# Fitting a minibinder to a COQ10 START domain

A site that mixes greasy side chains with charges and exposed backbone poses an awkward problem: a binder must cover the hydrocarbon without leaving polar groups buried and unpaired. Here that site spanned helices, strands and loops of the Coenzyme Q-binding protein COQ10 START domain-containing protein from Magnetovibrio. All structures and effects on binding below were computed by a prediction model, with nothing measured in the laboratory.

Target sequence: MASYSETRRLEGLSAEQMFDLVLDVAKYPEFLPWCVATRVKSRSETEMVADMAVGFKMLREKYTSHVHWDRPHHIHIKDAGGPFKFLETDWLFRDTEGGCEIDFRIDFEFRSALLESVMGRIFTEAAHKMMAAFVTRAKDIYLI

Starting 80-residue minibinder: DEPEDVELLYKFFALLVKDLDPEDKKLFYKFFYAVVTGDPDYKKYYKELRRKLPEAGKSILFFLVLISMIDPEFSEFFRQ

Backbone model:
């Protein structure tokens, strides 16, 4: 079992704005190139199951995410399938003076330790780029 | 350059297929070879992989997306 974490302090953006951005999976195709489409299969006030159509060139796959949240502080995501035995993501949001702070944490285990030795660095680099994409999107839609 | 991405993809495939029967291994390596030589048949091999081994298909696509996020020129190996 391994983990990746990253903390970002953002000026001019509130915790609730960032929480809403991350939770709005229906908007992911607008700014995440790998996300072709999303479908919310079920949703309550604190939980959601969503399918994401992921693409690369003409290749497509469907991934299902189980999302739980405590508005506007915490989003927890469990993903199924792929190269992982276990993959869970936590987003924590809090307001700060002049902005907000986001803690992003991924807890994961590849199906084998050898696979982790090959894939681990590239996976954590991709996780960083994912966080950066959300930050860029937030700036594009909330800040002028 | 591209040799590092090809080597990484090869290592990933080798680990994915380690315990598969010979025919399924051969299909994986046909896909891999088509990708690295720019052969459009990679699409056909991927479709077959998805059908026979759906979890492997998900793992492969996940990995391809990760590499493409890190190295934008990686997609140049894939013919349209």
């Amino acid at each position: 079992m391994a983990s990746y974490s990253e903390t970002r302090r953002l000026e001019g953006l509130s915790a609730e704005q960032m929480f809403d951005l991350v939770l709005d999976v229906a908007k992911y195709p607008e700014f995440l190139p790998w996300c072709v489409a999303t479908r919310v299969k079920s949703r309550s006030e604190t939980e959601m199951v969503a399918d994401m159509a992921v693409g690369f060139k003409m290749l497509r796959e469907k991934y299902t995410s189980h999302v739980h949240w405590d508005r506007p502080h915490h989003i927890h995501i469990k993903d199924a399938g792929g190269p992982f035995k276990f993959l869970e993501t936590d987003w924590l949001f809090r307001d700060t003076e002049g902005g907000c702070e986001i803690d992003f944490r991924i807890d994961f285990e590849f199906r084998s330790a050898l696979l982790e030795s090959v894939m681990g660095r590239i996976f954590t680099e991709a996780a960083h780029k994912m966080m950066a994409a959300f930050v860029t999107r937030a700036k594009d839609i909330y800040l002028i | 350059d591209e040799p590092e991405d090809v080597e990484l993809l090869y290592k990933f495939f080798a680990l994915l297929v380690k315990d598969l029967d010979p025919e399924d291994k051969k299909l994986f390596y046909k896909f891999f070879y088509a990708v690295v030589t720019g052969d459009p048949d990679y699409k056909k091999y991927y479709k077959e992989l998805r059908r026979k081994l759906p979890e492997a298909g998900k793992s492969i696509l996940f990995f391809l997306v990760l590499i493409s996020m890190i190295d934008p020129e990686f997609s140049e190996f894939f013919r349209q």

Each trial applied several mutations to the current lead, initially this starting design. Residues belong to the binder unless marked as the target's.

## Helix 4 and its neighbours

In trial 1, after K11Y, L66F and I70F, the binder was predicted to hold the target far more loosely than the current lead did. K11 had rested against target V118, L66 against target F123, and I70 against target I122, E125, A126 and K129. The variant could not be placed reliably. The added rings may have crowded the target's helical face, but no single one could be blamed.

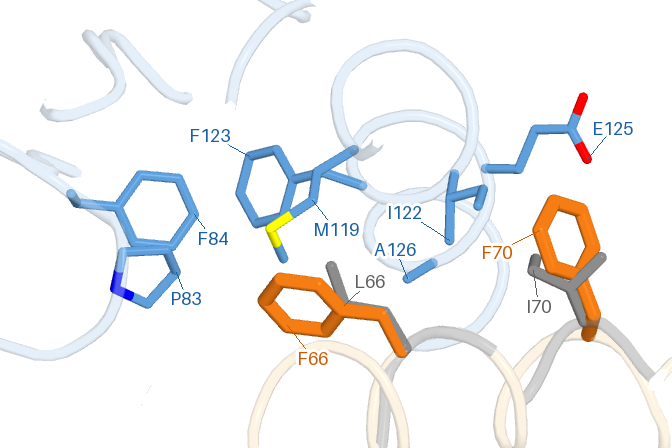
L66F and I70F near target I122, F123 and A126, with old side chains gray, new ones orange and target residues blue. Dashes in these pictures mark polar contacts in a single prediction; the description keeps to bonds found in a majority of the models.

In trial 2, S59T, L61V and F63G together were neutral for predicted binding and were not kept. T59 traded serine's hydrogen bond to the target G82 backbone for contact with target P83. V61 still met target V54 and E61 but fell short of target F56, L59 and R60, while G63 all but lost target M119. The contacts did not explain why shedding so much packing cost so little.

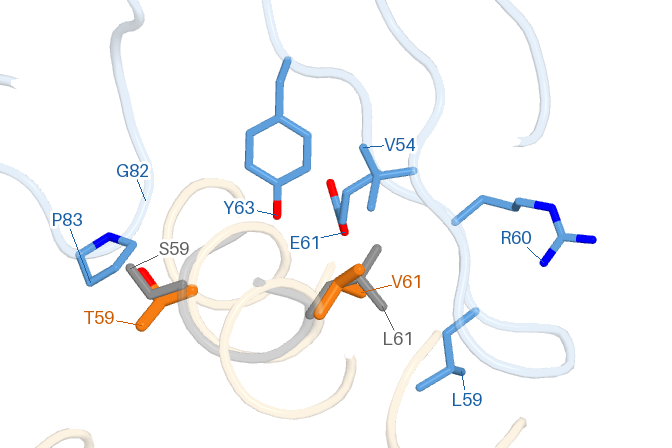
L61V and S59T with target V54, E61, G82 and P83.

In trial 3, after V65I and I70V, computed affinity was essentially unchanged, so the current lead stood. The extra carbon of I65 extended its reach from target W34 to target V54 and G55, whereas the shorter V70 gave up target K129. Gain and loss may have cancelled, or both may have been small.

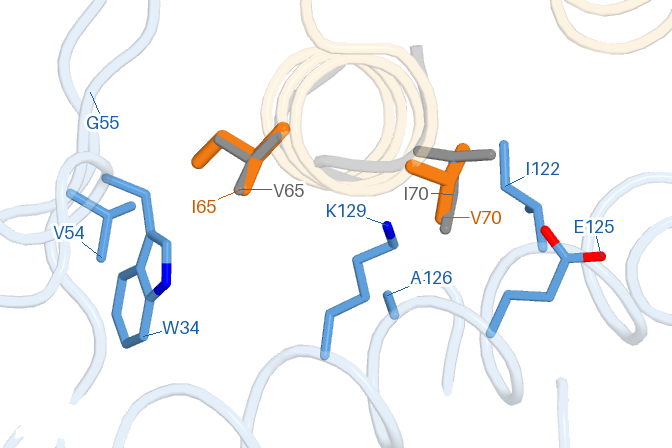
V65I and I70V with target W34, V54, I122 and K129.

In trial 4, the modelled affinity conferred by L61A, I67L and F78I trailed that of the current lead. L61 had lain across target V54, F56, L59, R60 and E61, and alanine kept only the last. L67 made no lasting contact, while I78 preserved its neighbours and added a backbone hydrogen bond to target K57. The gap left at position 61 seemed the likeliest cost, although M69 also lost target M130.

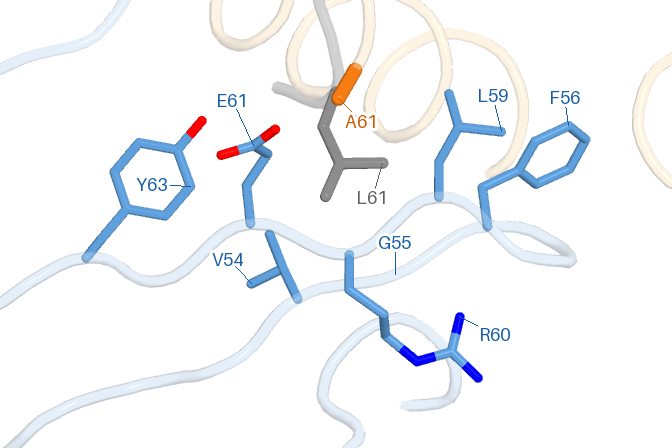
L61A beside target V54, F56, L59 and E61.

In trial 5, K58N, L61Y, L66N and F74Y gave a binder expected to be far looser, with no dependable bound arrangement. K58 had hydrogen-bonded to target Y63 through backbone, and F74 had leaned on target F56. Putting a polar amide against target F123 at position 66, or a bulky phenol at position 61, could each have spoiled hydrophobic packing.

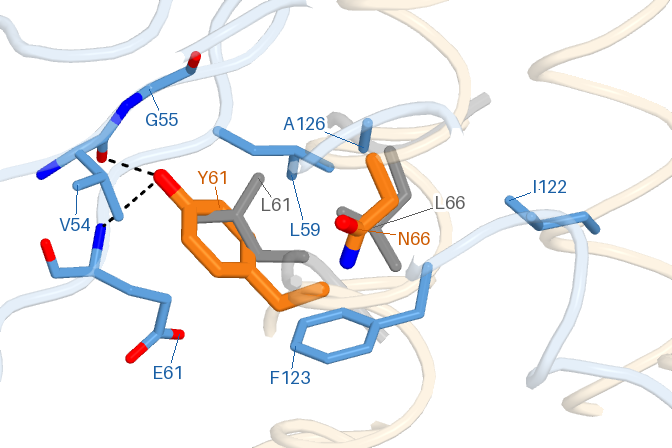
L61Y and L66N with target V54, L59, I122 and F123.

In trial 6, after G57A, L61E and F78M, the predicted grip was again far weaker than the current lead's. G57 had only grazed target E61, and F78 had covered target F56 and K57. No trustworthy complex emerged, but glutamate at position 61 was a natural suspect, since it would bury a charge among hydrophobic groups and next to the like charge of target E61.

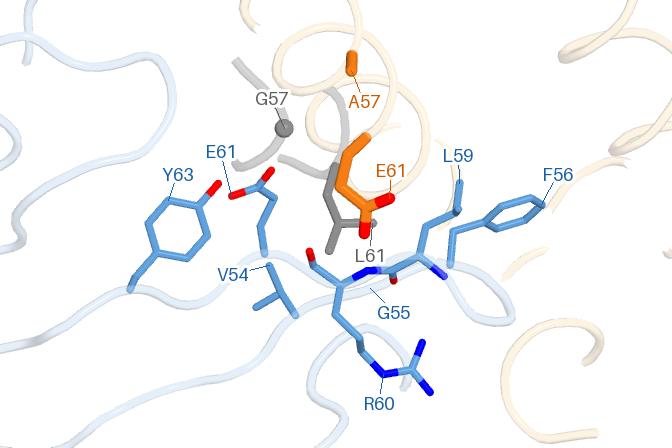
L61E and G57A near target V54, L59 and E61.

## The target's helical face and nearby loops

In trial 7, L15V, S59T and V65I improved predicted binding, and the variant became the current lead. V15 kept target L114 and exchanged target V118 for target L115. This time T59 retained the hydrogen bond to the target G82 backbone while also touching target P83, and I65 again spanned target W34, V54 and G55. Small additions of carbon plausibly filled spare room. However, S59T and V65I had each appeared in a neutral trial, so the credit belonged to the combination.

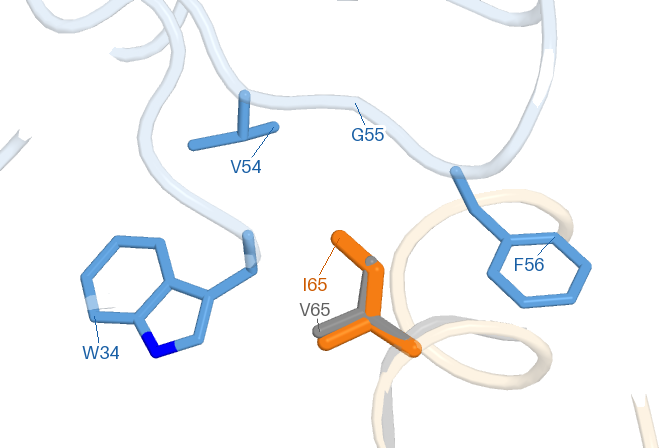
V65I beside target W34, V54 and G55.

In trial 8, after E55R, F62Y and I70L, computed affinity was reduced. E55 had hydrogen-bonded to the target G82 backbone, whereas arginine sat against the like charge of target R111. Y62 stayed by target P83 but lost target F84, M119 and F123, perhaps because its hydroxyl suited that greasy cluster poorly. L70 gained target I122, which did not rescue the set.

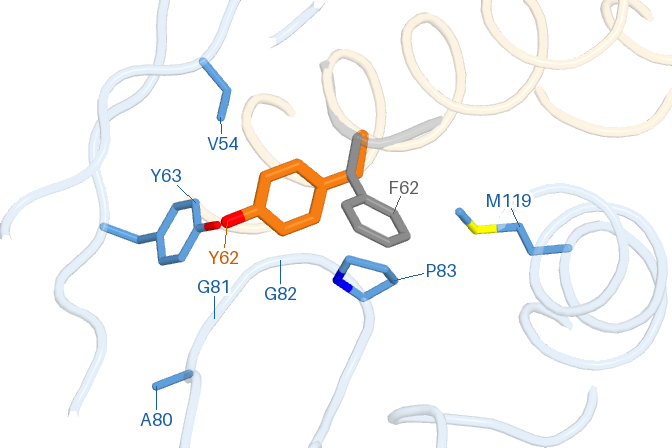
F62Y with target G82, P83 and M119.

In trial 9, the predicted affinity conferred by D1S and I70V exceeded that of the current lead, and both were carried forward. Position 1 had no persistent contact before or after. V70 released target K129 and picked up target I122, as did neighbouring I67, suggesting that the helix settled better with a smaller side chain. Because I70V had been part of neutral trial 3, either its surroundings mattered or D1S contributed indirectly.

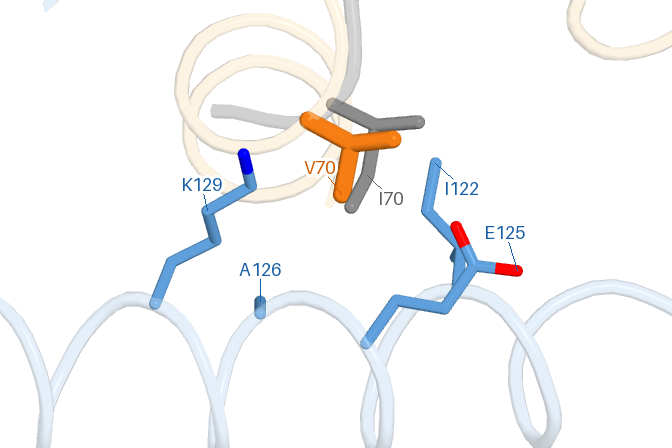
I70V beside target I122, E125, A126 and K129.

In trial 10, F12L, F62K and F63G produced a binder expected to be looser than the current lead. L12 still met target M119, but K62 kept only target P83 from the cluster that phenylalanine had occupied, and G63 largely withdrew from target M119 and I122. Since F63G had been tolerated in trial 2, replacing the ring at position 62 with a charge was the more probable cause.

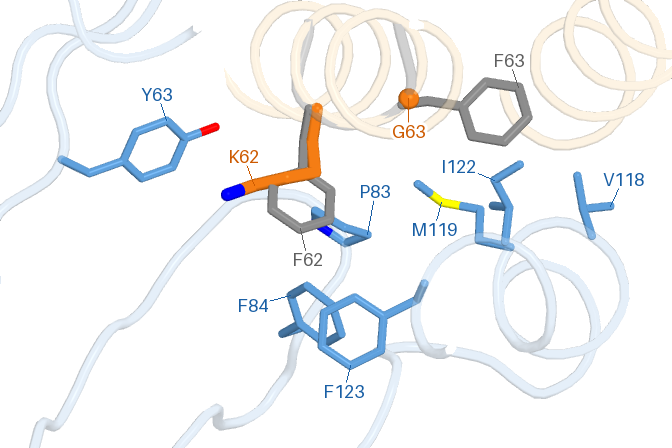
F62K and F63G with target P83, F84, M119 and F123.

## The target's strands and their connecting loop

In trial 11, after R50L, E55R and L61F, the modelled binder held on more loosely than the current lead. L50 forfeited the salt bridge to target E61, and R55 again faced target R111. F61 reached target Y63 but left target F56, while K58 lost its backbone hydrogen bond to target Y63. The larger ring apparently could not compensate for the poorer polar interactions.

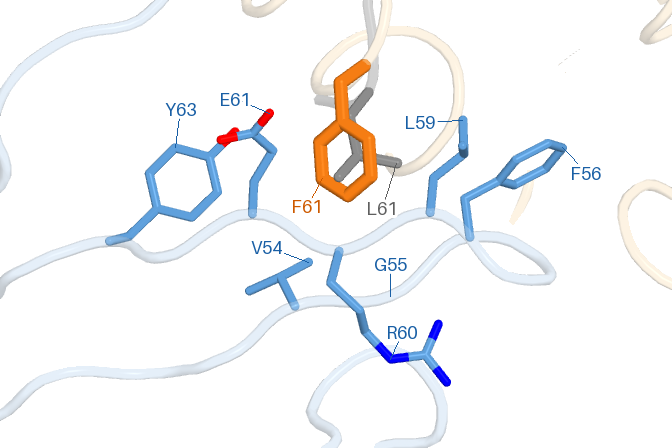
L61F among target V54, L59, E61 and Y63.

In trial 12, Y46D, R50Y and M69Y were a large setback for predicted binding. Y46 had hydrogen-bonded to target E61 and R50 had paired with its charge, so the mutations removed both partners and put an acid nearby. Tyrosine may also have been too big for the space M69 filled between target W34, A126 and M130. Without a credible bound structure, these remained inferences.

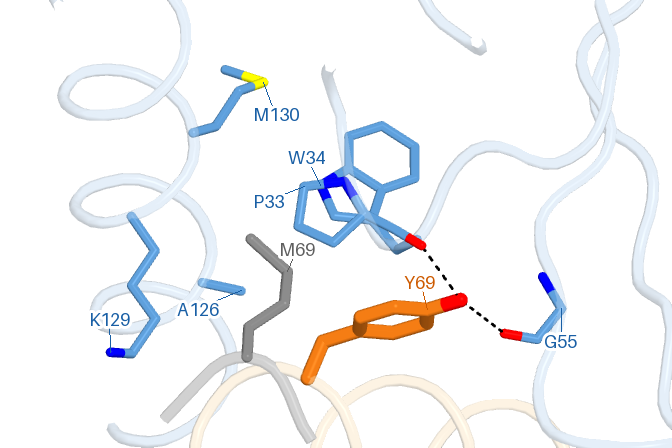
M69Y near target W34, A126 and M130.

In trial 13, after L64R and S68M, computed affinity fell sharply, and the binder's position became uncertain. L64 had only brushed target F56 and L59, and S68 had sat against target F56. Light contact need not mean free space, and a long charged chain or extra bulk could have disrupted the fit around that ring.

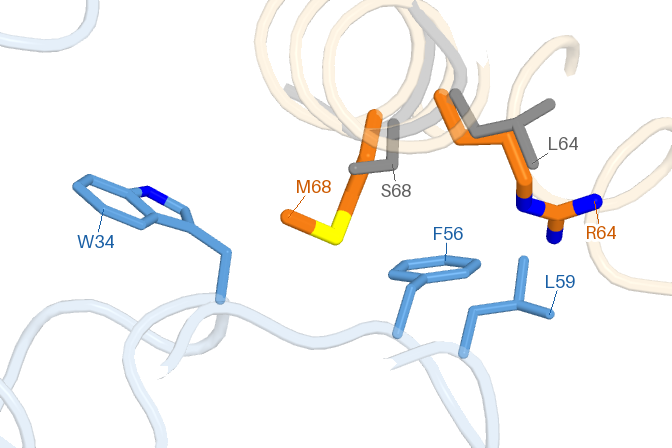
S68M and L64R with target W34, F56 and L59.

## The polar rim and the hydrophobic centre

In trial 14, the predicted affinity with L16T, E55Q and S75A fell below that of the current lead. T16 lost a marginal contact with target L115, and I67 lost target I122. Yet Q55 preserved the hydrogen bond to the target G82 backbone, and A75 kept target F56 while adding a backbone hydrogen bond to target K57. The contacts offered no clear explanation.

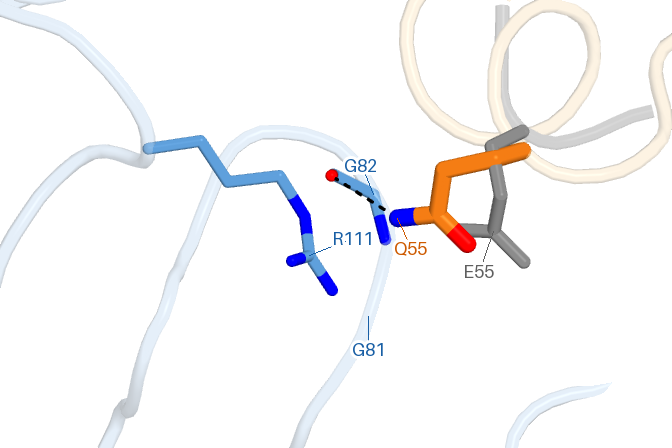
E55Q beside target G81, G82 and R111.

In trial 15, R50F, E55K, K58Q and L66Y yielded a binder expected to be far looser, with no convincing placement. R50 and K58 had both set positive charge by target E61, and K55 would have brought a like charge toward target R111. L66 had nestled among target I122, F123 and A126, where tyrosine was probably too large or too polar.

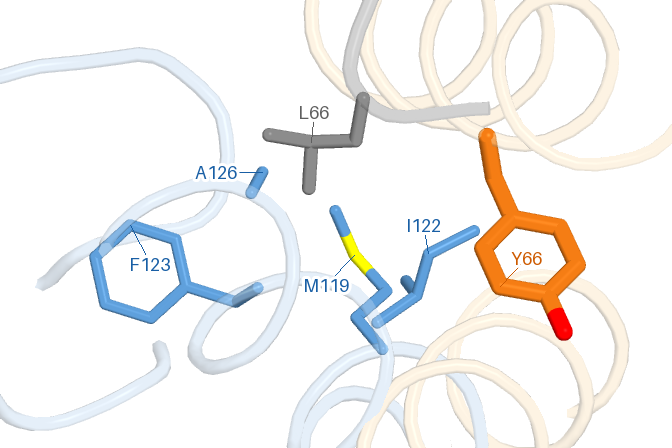
L66Y laid onto the earlier design's pose, with target M119, I122, F123 and A126.

In trial 16, after F12L, V35L, M69I and F78L, the binder was predicted to hold the target more tightly, and it became the current lead. I69 retained target W34, A126 and M130 and added target K129. L12 and L78 kept the partners of the rings they replaced, and L35 just reached target K57. Elsewhere, F31 gained target L59 and Y42 gained target K57, although T59 lost its hydrogen bond. The benefit may have come from a general resettling of the interface.

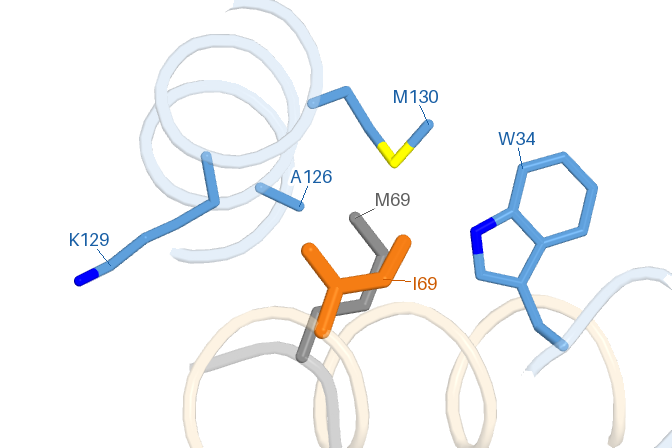
M69I among target W34, A126, K129 and M130.

## The whole interface

The trial 16 design was the best overall, carrying D1S, F12L, L15V, V35L, S59T, V65I, M69I, I70V and F78L. Its interface was modelled with confidence, and its predicted binding was far better than the starting design's.

Final sequence: SEPEDVELLYKLFAVLVKDLDPEDKKLFYKFFYALVTGDPDYKKYYKELRRKLPEAGKTILFFLILISIVDPEFSEFLRQ

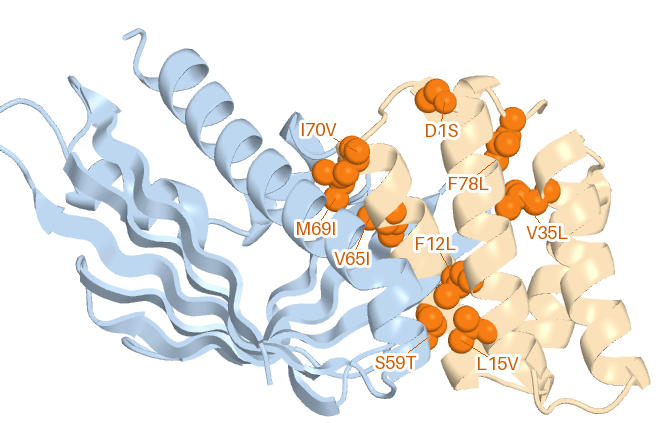
The final complex, with the target pale blue, the binder pale orange and side chains that differ from the start as orange spheres.

Because mutations always came in groups, preferences at single positions were inferred. The predictions favored a closely fitted hydrophobic face on helix 4. Leucine at position 61 lay across the target's strands; valine was tolerated, but alanine, glutamate and aromatics appeared only in losing variants. Phenylalanine at position 62 reached target F84, M119 and F123, which tyrosine and lysine did not. Leucine at position 66 suited target F123, and every variant replacing it fared far worse. Branched aliphatics completed the face, with I65 and I69 against target W34 and V70 against target I122.

Around that core, the predictions favored keeping Y46, R50 and K58 by target E61, glutamate at position 55, and L64 with a small S68 by target F56. Leucine sufficed at positions 12 and 78. They argued against charges within the hydrophobic face, positive residues near target R111, and aromatic bulk at positions 66, 69 and 70.